# Editing a minibinder against LAMTOR5

The starting design was an 87-residue minibinder that lay along a strand and a helical face of Ragulator complex protein LAMTOR5. Every structure and binding verdict here was computed, not measured.

Target sequence: DNRLHIVASASIMEGALEQHLDDTMKNPAIVGVLCTDAQGHNLGCRGSLSDEHGGVVSVLAKQAASLTKDPTDSPTVCLESDSGNILVRTHGTITLAVHKMAS

Starting binder: DEVRVKAKLLSLEVFIDKEGKYFLYFELETAPEDVPEALKIFFPEGFRIEIWIATNSLEIAKARRKRAKEIVEKQGEKGIKFSYQNN

The binder's third strand paired with the target backbone at Thr76, Cys78 and Glu80. The preceding loop covered target His53, Val56 and Ile86, and the binder's helix reached target Thr68 and Lys69. This was the initial working design, meaning the best so far, on which each mutant was built and against which it was judged.

## Mutant 1: Phe26Leu/Phe47Asn/Ile49Thr

Binder Phe26, on the second strand, touched target Leu67, while Phe47 and Ile49, on the third, met target Leu79. The mutant's predicted hold was far looser. No reliable pose emerged, so I can only suspect that trimming three hydrophobic side chains undermined the interface or the fold.

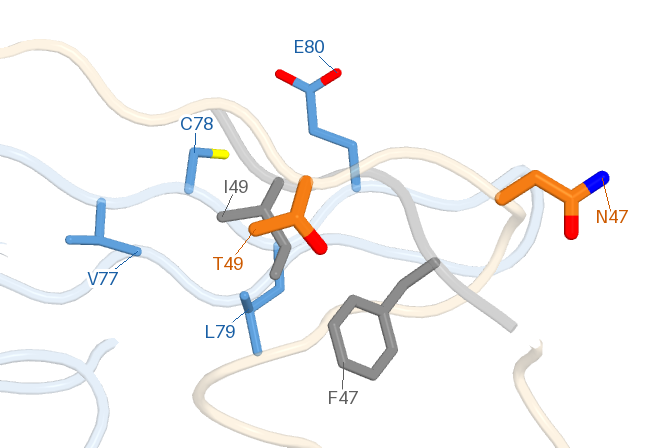
Ile49Thr and Phe47Asn laid onto the earlier pose near target Val77 and Leu79, with old side chains gray, new ones orange and target residues blue. Only one of the repeated predictions is pictured each time, with dashes for its possible hydrogen bonds; the text goes by what most predictions agree on, which may be fewer bonds.

## Mutant 2: Phe43Trp/Ala54Asp

Binder loop residue Phe43 nestled against target Leu79, Ser81 and Ile86, and Ala54 grazed target Asp73. Predicted binding went down. Trp43 kept those partners, reached target Asn85 and hydrogen-bonded to Ser81. The indole may have been too bulky, or Asp54 may have been repelled by target Asp73.

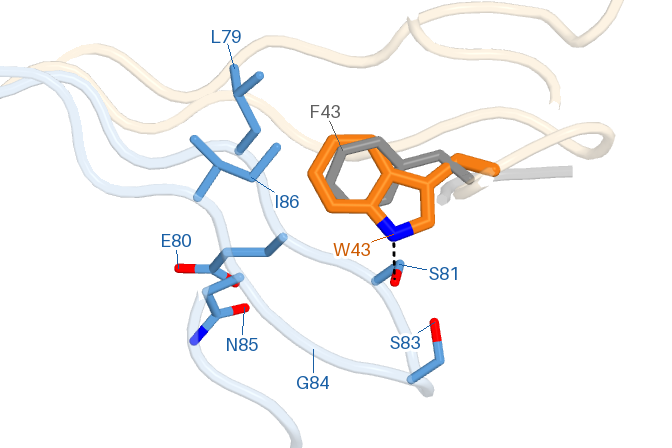
Phe43Trp beside target Leu79, Ser81, Asn85 and Ile86.

## Mutant 3: Leu39Met/Phe42Ser

In the same loop, Leu39 touched target Val56, and Phe42 lay against target Ser48, Leu49, His53, Ile86 and His99. This mutant was predicted to bind far less favorably. Met39 added target His53, but Ser42 kept only a backbone hydrogen bond to target Ser83. Binder Phe43 and Ile49 also lost target Leu79, so the cost may reflect wider repacking.

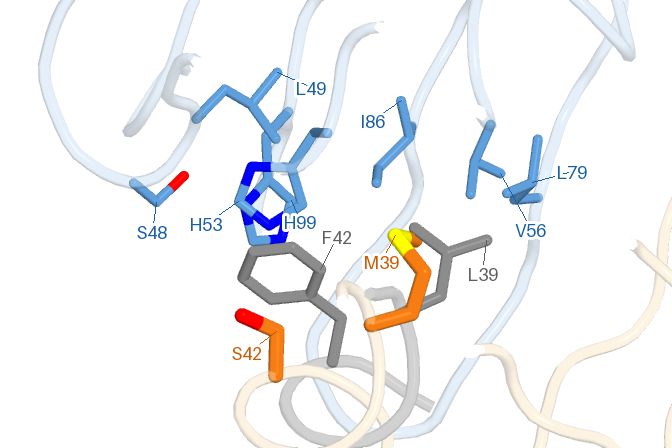
Phe42Ser and Leu39Met near target His53, Val56 and Leu79.

## Mutant 4: Glu50Lys/Ala54Pro

On the pairing strand, Glu50 sat against the like-charged target Glu80, and Ala54 skimmed target Asp73. My read of the prediction was a gain in affinity, and both edits were carried forward.

Lys50 kept the backbone bond to target Cys78 and took over binder Arg48's salt bridge to target Glu80. Turning repulsion into attraction is the likeliest explanation, though Pro54, lightly touching target Asp73 through Pro75, may have contributed. Binder Trp52 also settled against target Thr76.

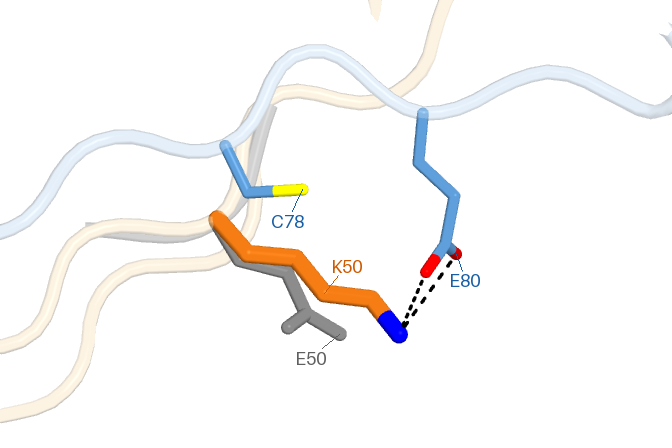
Glu50Lys with target Cys78 and Glu80.

## Mutant 5: Ala38Met/Tyr84Gln

In the binder's loops, Ala38 made a backbone hydrogen bond to target His53, and Tyr84 touched target Val59. Computed affinity was about unchanged. Gln84 retained its partner and Met38 spread over target Glu52, His53 and Val56, a gain perhaps offset by binder Pro36 leaving that valine.

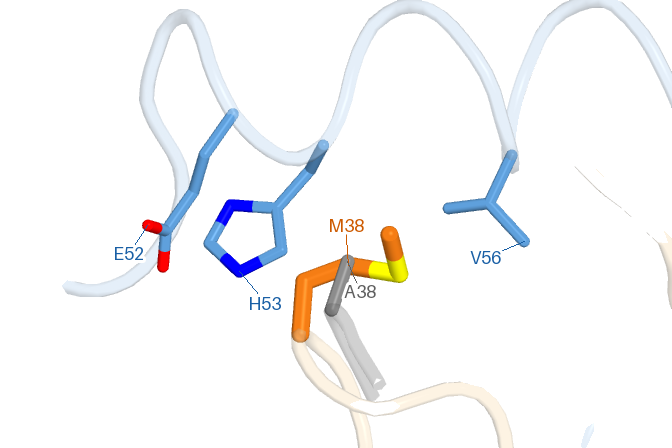
Ala38Met with target Glu52, His53 and Val56.

## Mutant 6: Phe42Thr/Phe43Ser

These neighboring binder rings covered a target patch including His53, Leu79, Ile86 and His99. The modelled hold was looser than the working design's. The replacements hydrogen-bonded to target Ser83 and Ser81, but the only packing left was Thr42 against target His99. Polar bonds probably could not make up for losing both rings.

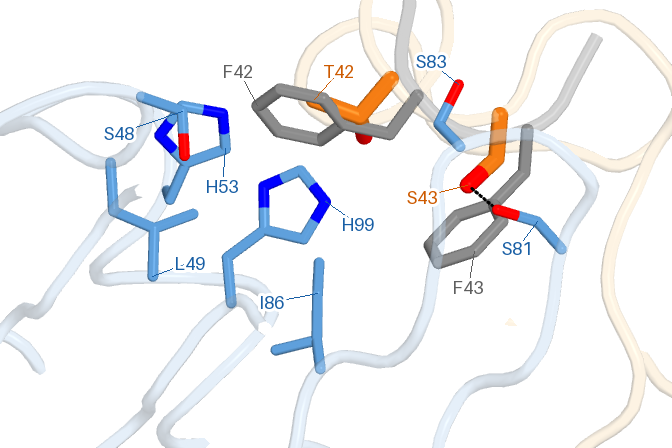
Phe42Thr and Phe43Ser near target Ser81, Ser83, Ile86 and His99.

## Mutant 7: Ala38Met/Phe43Tyr

Binder Ala38 bonded through its backbone to target His53, and Phe43 rested on target Leu79, Ser81 and Ile86. Predicted binding stayed put. Met38 repeated its earlier trade, while Tyr43 kept the ring's packing and hydrogen-bonded to the target backbone at Leu79 and Ile86. Those bonds may only have repaid the cost of taking a hydroxyl out of water.

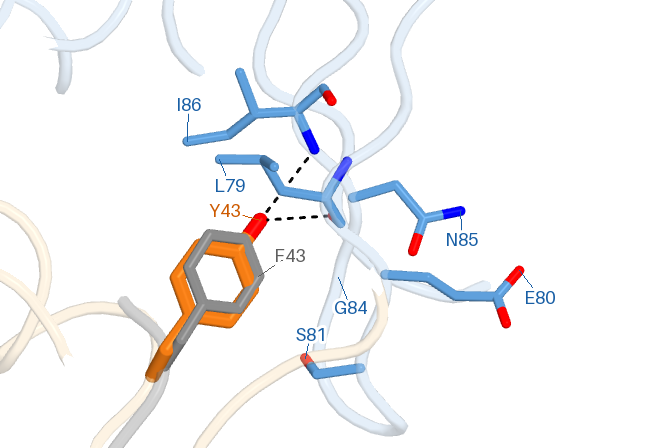
Phe43Tyr with target Leu79, Ser81 and Ile86.

## Mutant 8: Phe47Trp/Ile49Glu

Both binder residues leaned on target Leu79. The mutant was predicted to bind about as favorably as the working design. Each replacement kept that contact, with Trp47 adding target Leu60 and Glu49 adding target Val77. This may have balanced the charge near hydrophobic surface and the packing lost by binder Val5 and Phe42.

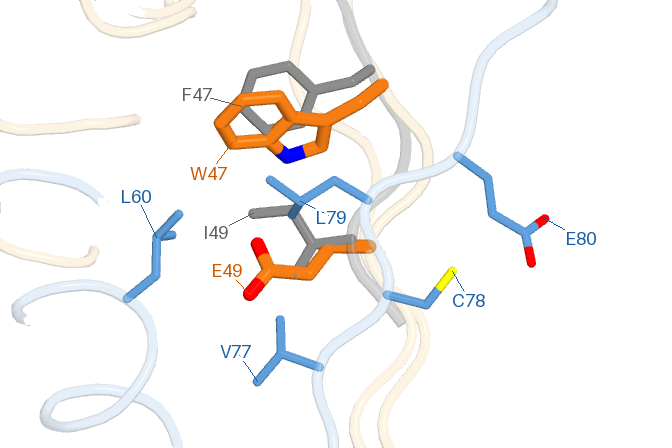
Ile49Glu and Phe47Trp near target Leu60, Val77 and Leu79.

## Mutant 9: Pro36Trp/Phe42Met/Lys81Gly

Binder Pro36 touched target Val56, Phe42 occupied the patch around target His53, and Lys81 brushed target Gln63. I read the prediction as a large loss in affinity. Trp36 reached target Leu60 as binder Val5 lost it, and Met42 kept most of the ring's partners. These contacts hardly explain the drop; removing a proline and putting glycine in a strand may have loosened the backbone.

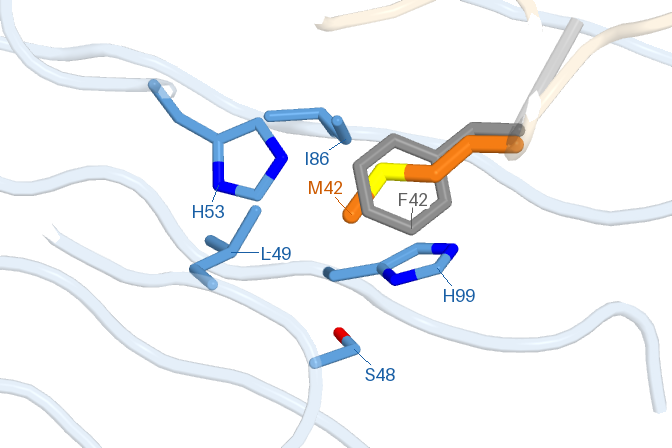
Phe42Met among target Leu49, His53, Ile86 and His99.

## Mutant 10: Ala38Ser/Tyr84Asn

Binder Ala38 had its backbone bond to target His53, and Tyr84 lay on target Val59. Computed affinity rose, and both edits joined the working design. The new residues kept the same contacts, while binder Val3 gained target Gly55 and Val59 and binder Pro36 left target Val56. Subtle reseating on the target helix is plausible, but neither edit can be credited alone.

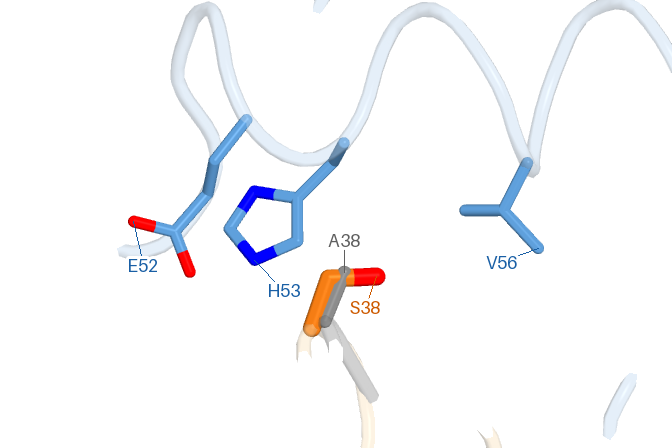
Ala38Ser with target Glu52, His53 and Val56.

## Mutant 11: Phe47Leu/Ile51Val/Phe82Asp

Binder Phe47 met target Leu79, Ile51 met target Ala64 and Val77, and fourth-strand Phe82 met target Leu60 and Gln63. The predicted hold was much looser. Leu47 scarcely reached the target, Val51 kept only target Val77, and Asp82 had no lasting contact. Thinner hydrophobic coverage was the likely cause.

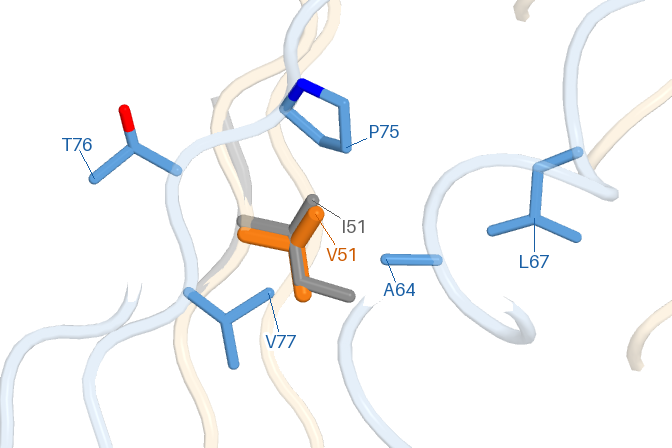
Ile51Val near target Ala64, Leu67 and Val77.

## Mutant 12: Phe43Ser/Phe82Ile

Binder Phe43 covered target Leu79, Ser81 and Ile86, and Phe82 covered target Leu60 and Gln63. Computed binding went down. Ser43 only grazed target Ser81, Ile82 found no stable partner, and binder Ser83 lost its backbone bond to target Gln63. Both replacements probably lacked the reach of the rings.

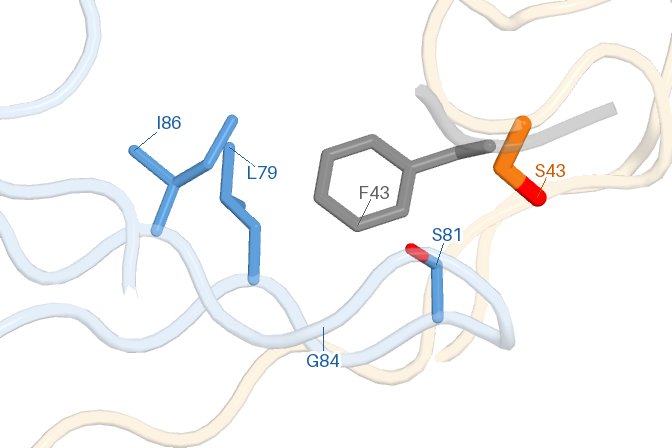
Phe43Ser beside target Leu79, Ser81 and Ile86.

## Mutant 13: Val3Tyr/Arg64Lys

Binder Val3 touched target Gly55, Val56 and Val59. On the binder helix, Arg64 touched target Thr68 and formed salt bridges with Asp70 and Asp73. From the simulations, the mutant was expected to bind about as well as the working design. Tyr3 gave up target Val59, while Lys64 preserved both bridges, suggesting that either cation suits this acidic loop.

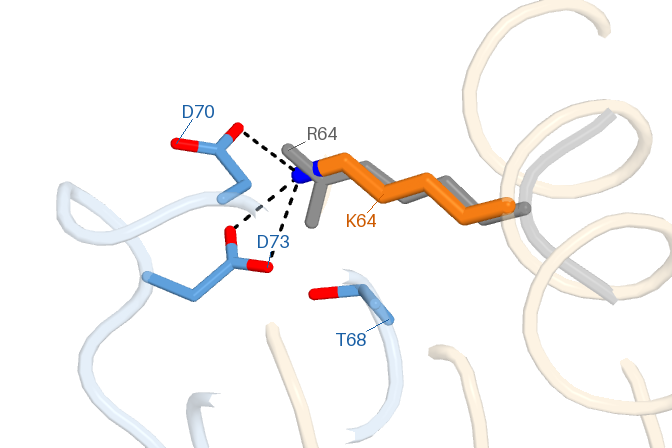
Arg64Lys with target Thr68, Asp70 and Asp73.

## Mutant 14: Arg64Lys/Arg67Lys

Binder Arg64 bridged those same aspartates, and Arg67, a helical turn away, touched target Lys69. My read of the model was no real difference in affinity. Lys64 again kept the bridges, and Lys67 touched target Thr68 and Lys69. Conserving charge and a long side chain was apparently enough.

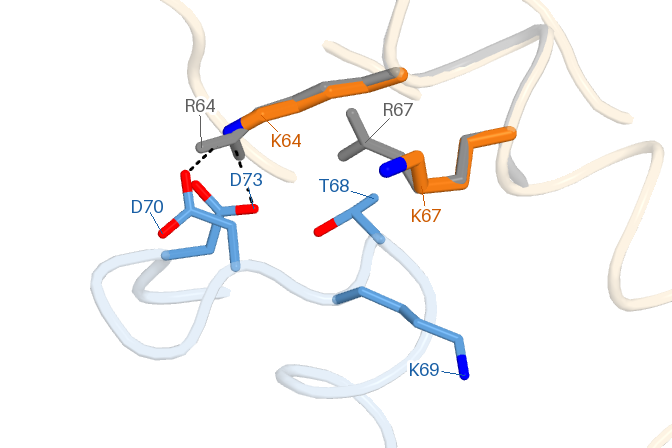
Arg64Lys and Arg67Lys near target Thr68, Lys69, Asp70 and Asp73.

## Mutant 15: Leu24Ala/Phe43Arg

Binder Leu24, on the second strand, just reached target Thr68, and Phe43 sat on target Leu79, Ser81 and Ile86. Predicted affinity fell sharply. Arg43 gained a salt bridge to target Asp82 but abandoned both hydrophobic partners, probably a poor exchange. Ala24 lost touch with the target and may also have weakened the binder's own packing.

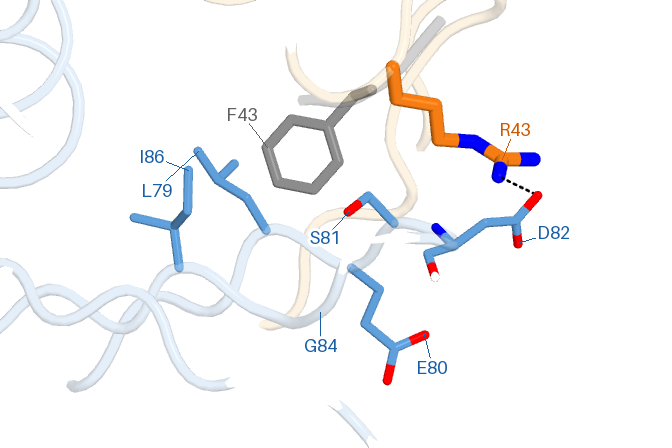
Phe43Arg near target Leu79, Asp82 and Ile86.

## Mutant 16: Trp52Ser/Phe82Trp

Binder Trp52 met target Thr76 through both backbone and side chain, while Phe82 lay against target Leu60 and Gln63. The predicted hold was looser. Ser52 kept only the backbone bond, and Trp82 made no persistent contact. Either loss could be responsible, and position 82 seemed to depend on shape as well as size.

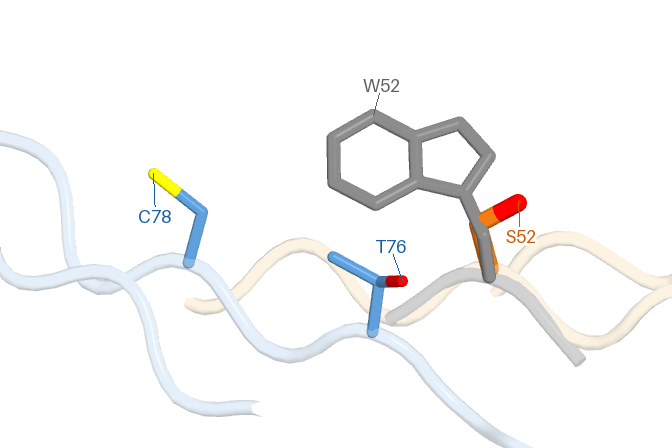
Trp52Ser with target Thr76 and Cys78.

## Mutant 17: Thr30Asn/Asn84Leu

Binder Thr30, on the second strand, had no regular target partner, and Asn84 touched target Val59. Modelled binding went down steeply. Neither position changed partners, although binder Val3 lost target Gly55 and Phe42 lost its backbone bond to target Ser83. The contacts don't explain so large a drop.

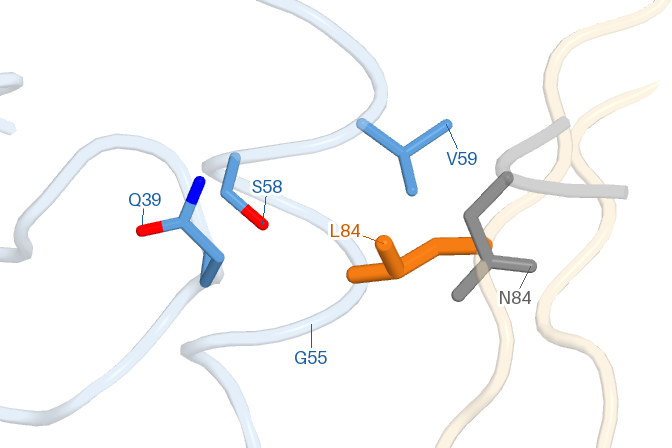
Asn84Leu near target Gly55, Ser58 and Val59.

## Mutant 18: Phe42Asn/Arg48Thr/Ile71Asp

Binder Phe42 filled the patch around target His53 and His99, Arg48 paired its backbone with target Glu80, and Ile71, on the helix, touched target Lys69. The mutant was predicted to bind more favorably than the working design, and all three edits were kept.

Asp71 formed a salt bridge with target Lys69, Thr48 preserved the strand pairing, and Asn42 made only glancing contacts. The new bridge is the most plausible gain, though it was never tested alone. In this combination, the ring at 42 was dispensable despite its broad footprint.

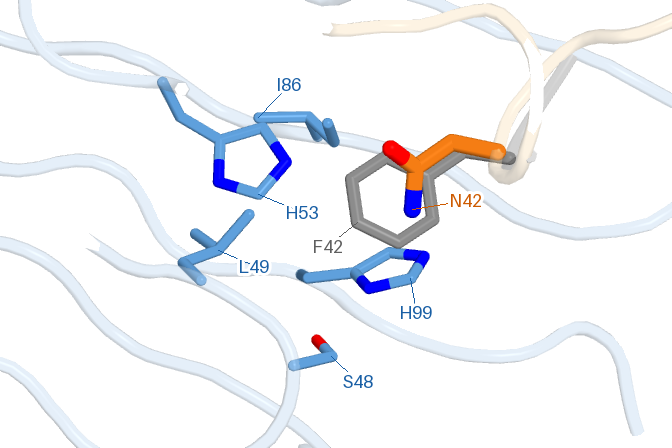
Phe42Asn among target Leu49, His53, Ile86 and His99.

## What this target wants from a binder

The best design was mutant 18, carrying Ala38Ser/Phe42Asn/Arg48Thr/Glu50Lys/Ala54Pro/Ile71Asp/Tyr84Asn. It was predicted to bind far better than the start, with a confidently modelled interface.

Final binder: DEVRVKAKLLSLEVFIDKEGKYFLYFELETAPEDVPESLKINFPEGFTIKIWIPTNSLEIAKARRKRAKEDVEKQGEKGIKFSNQNN

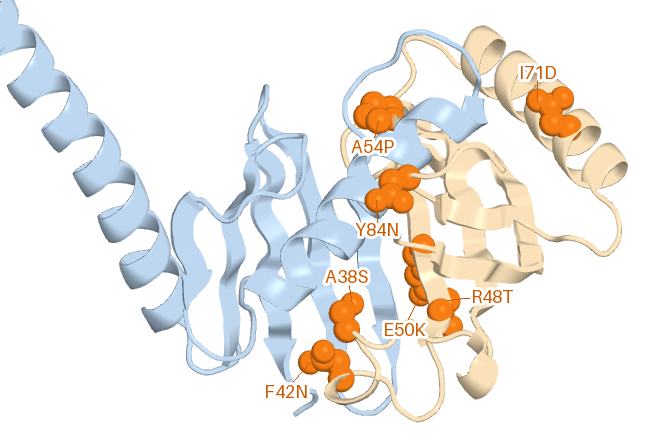
The final complex, with the target pale blue, the binder pale orange and side chains changed from the start as orange spheres.

The predictions favored a binder strand paired through positions 48, 50 and 52 with target Glu80, Cys78 and Thr76, supported by complementary charges. That meant lysine at 50 facing target Glu80, arginine or lysine at 64 facing target Asp70, and aspartate at 71 facing target Lys69.

For packing, they favored phenylalanine or tyrosine at binder position 43, phenylalanine at 82, an aromatic ring at 47, and keeping Ile51 and Trp52. Small polar residues suited 38 and 84 together, while 42 appeared to depend on the accompanying edits.

Because every mutant combined edits, these preferences are inferences. The predictions argued against placing an acid opposite target Glu80, putting serine or arginine at binder 43, and shrinking several hydrophobic side chains over target Leu60, Ala64 and Leu79 at once.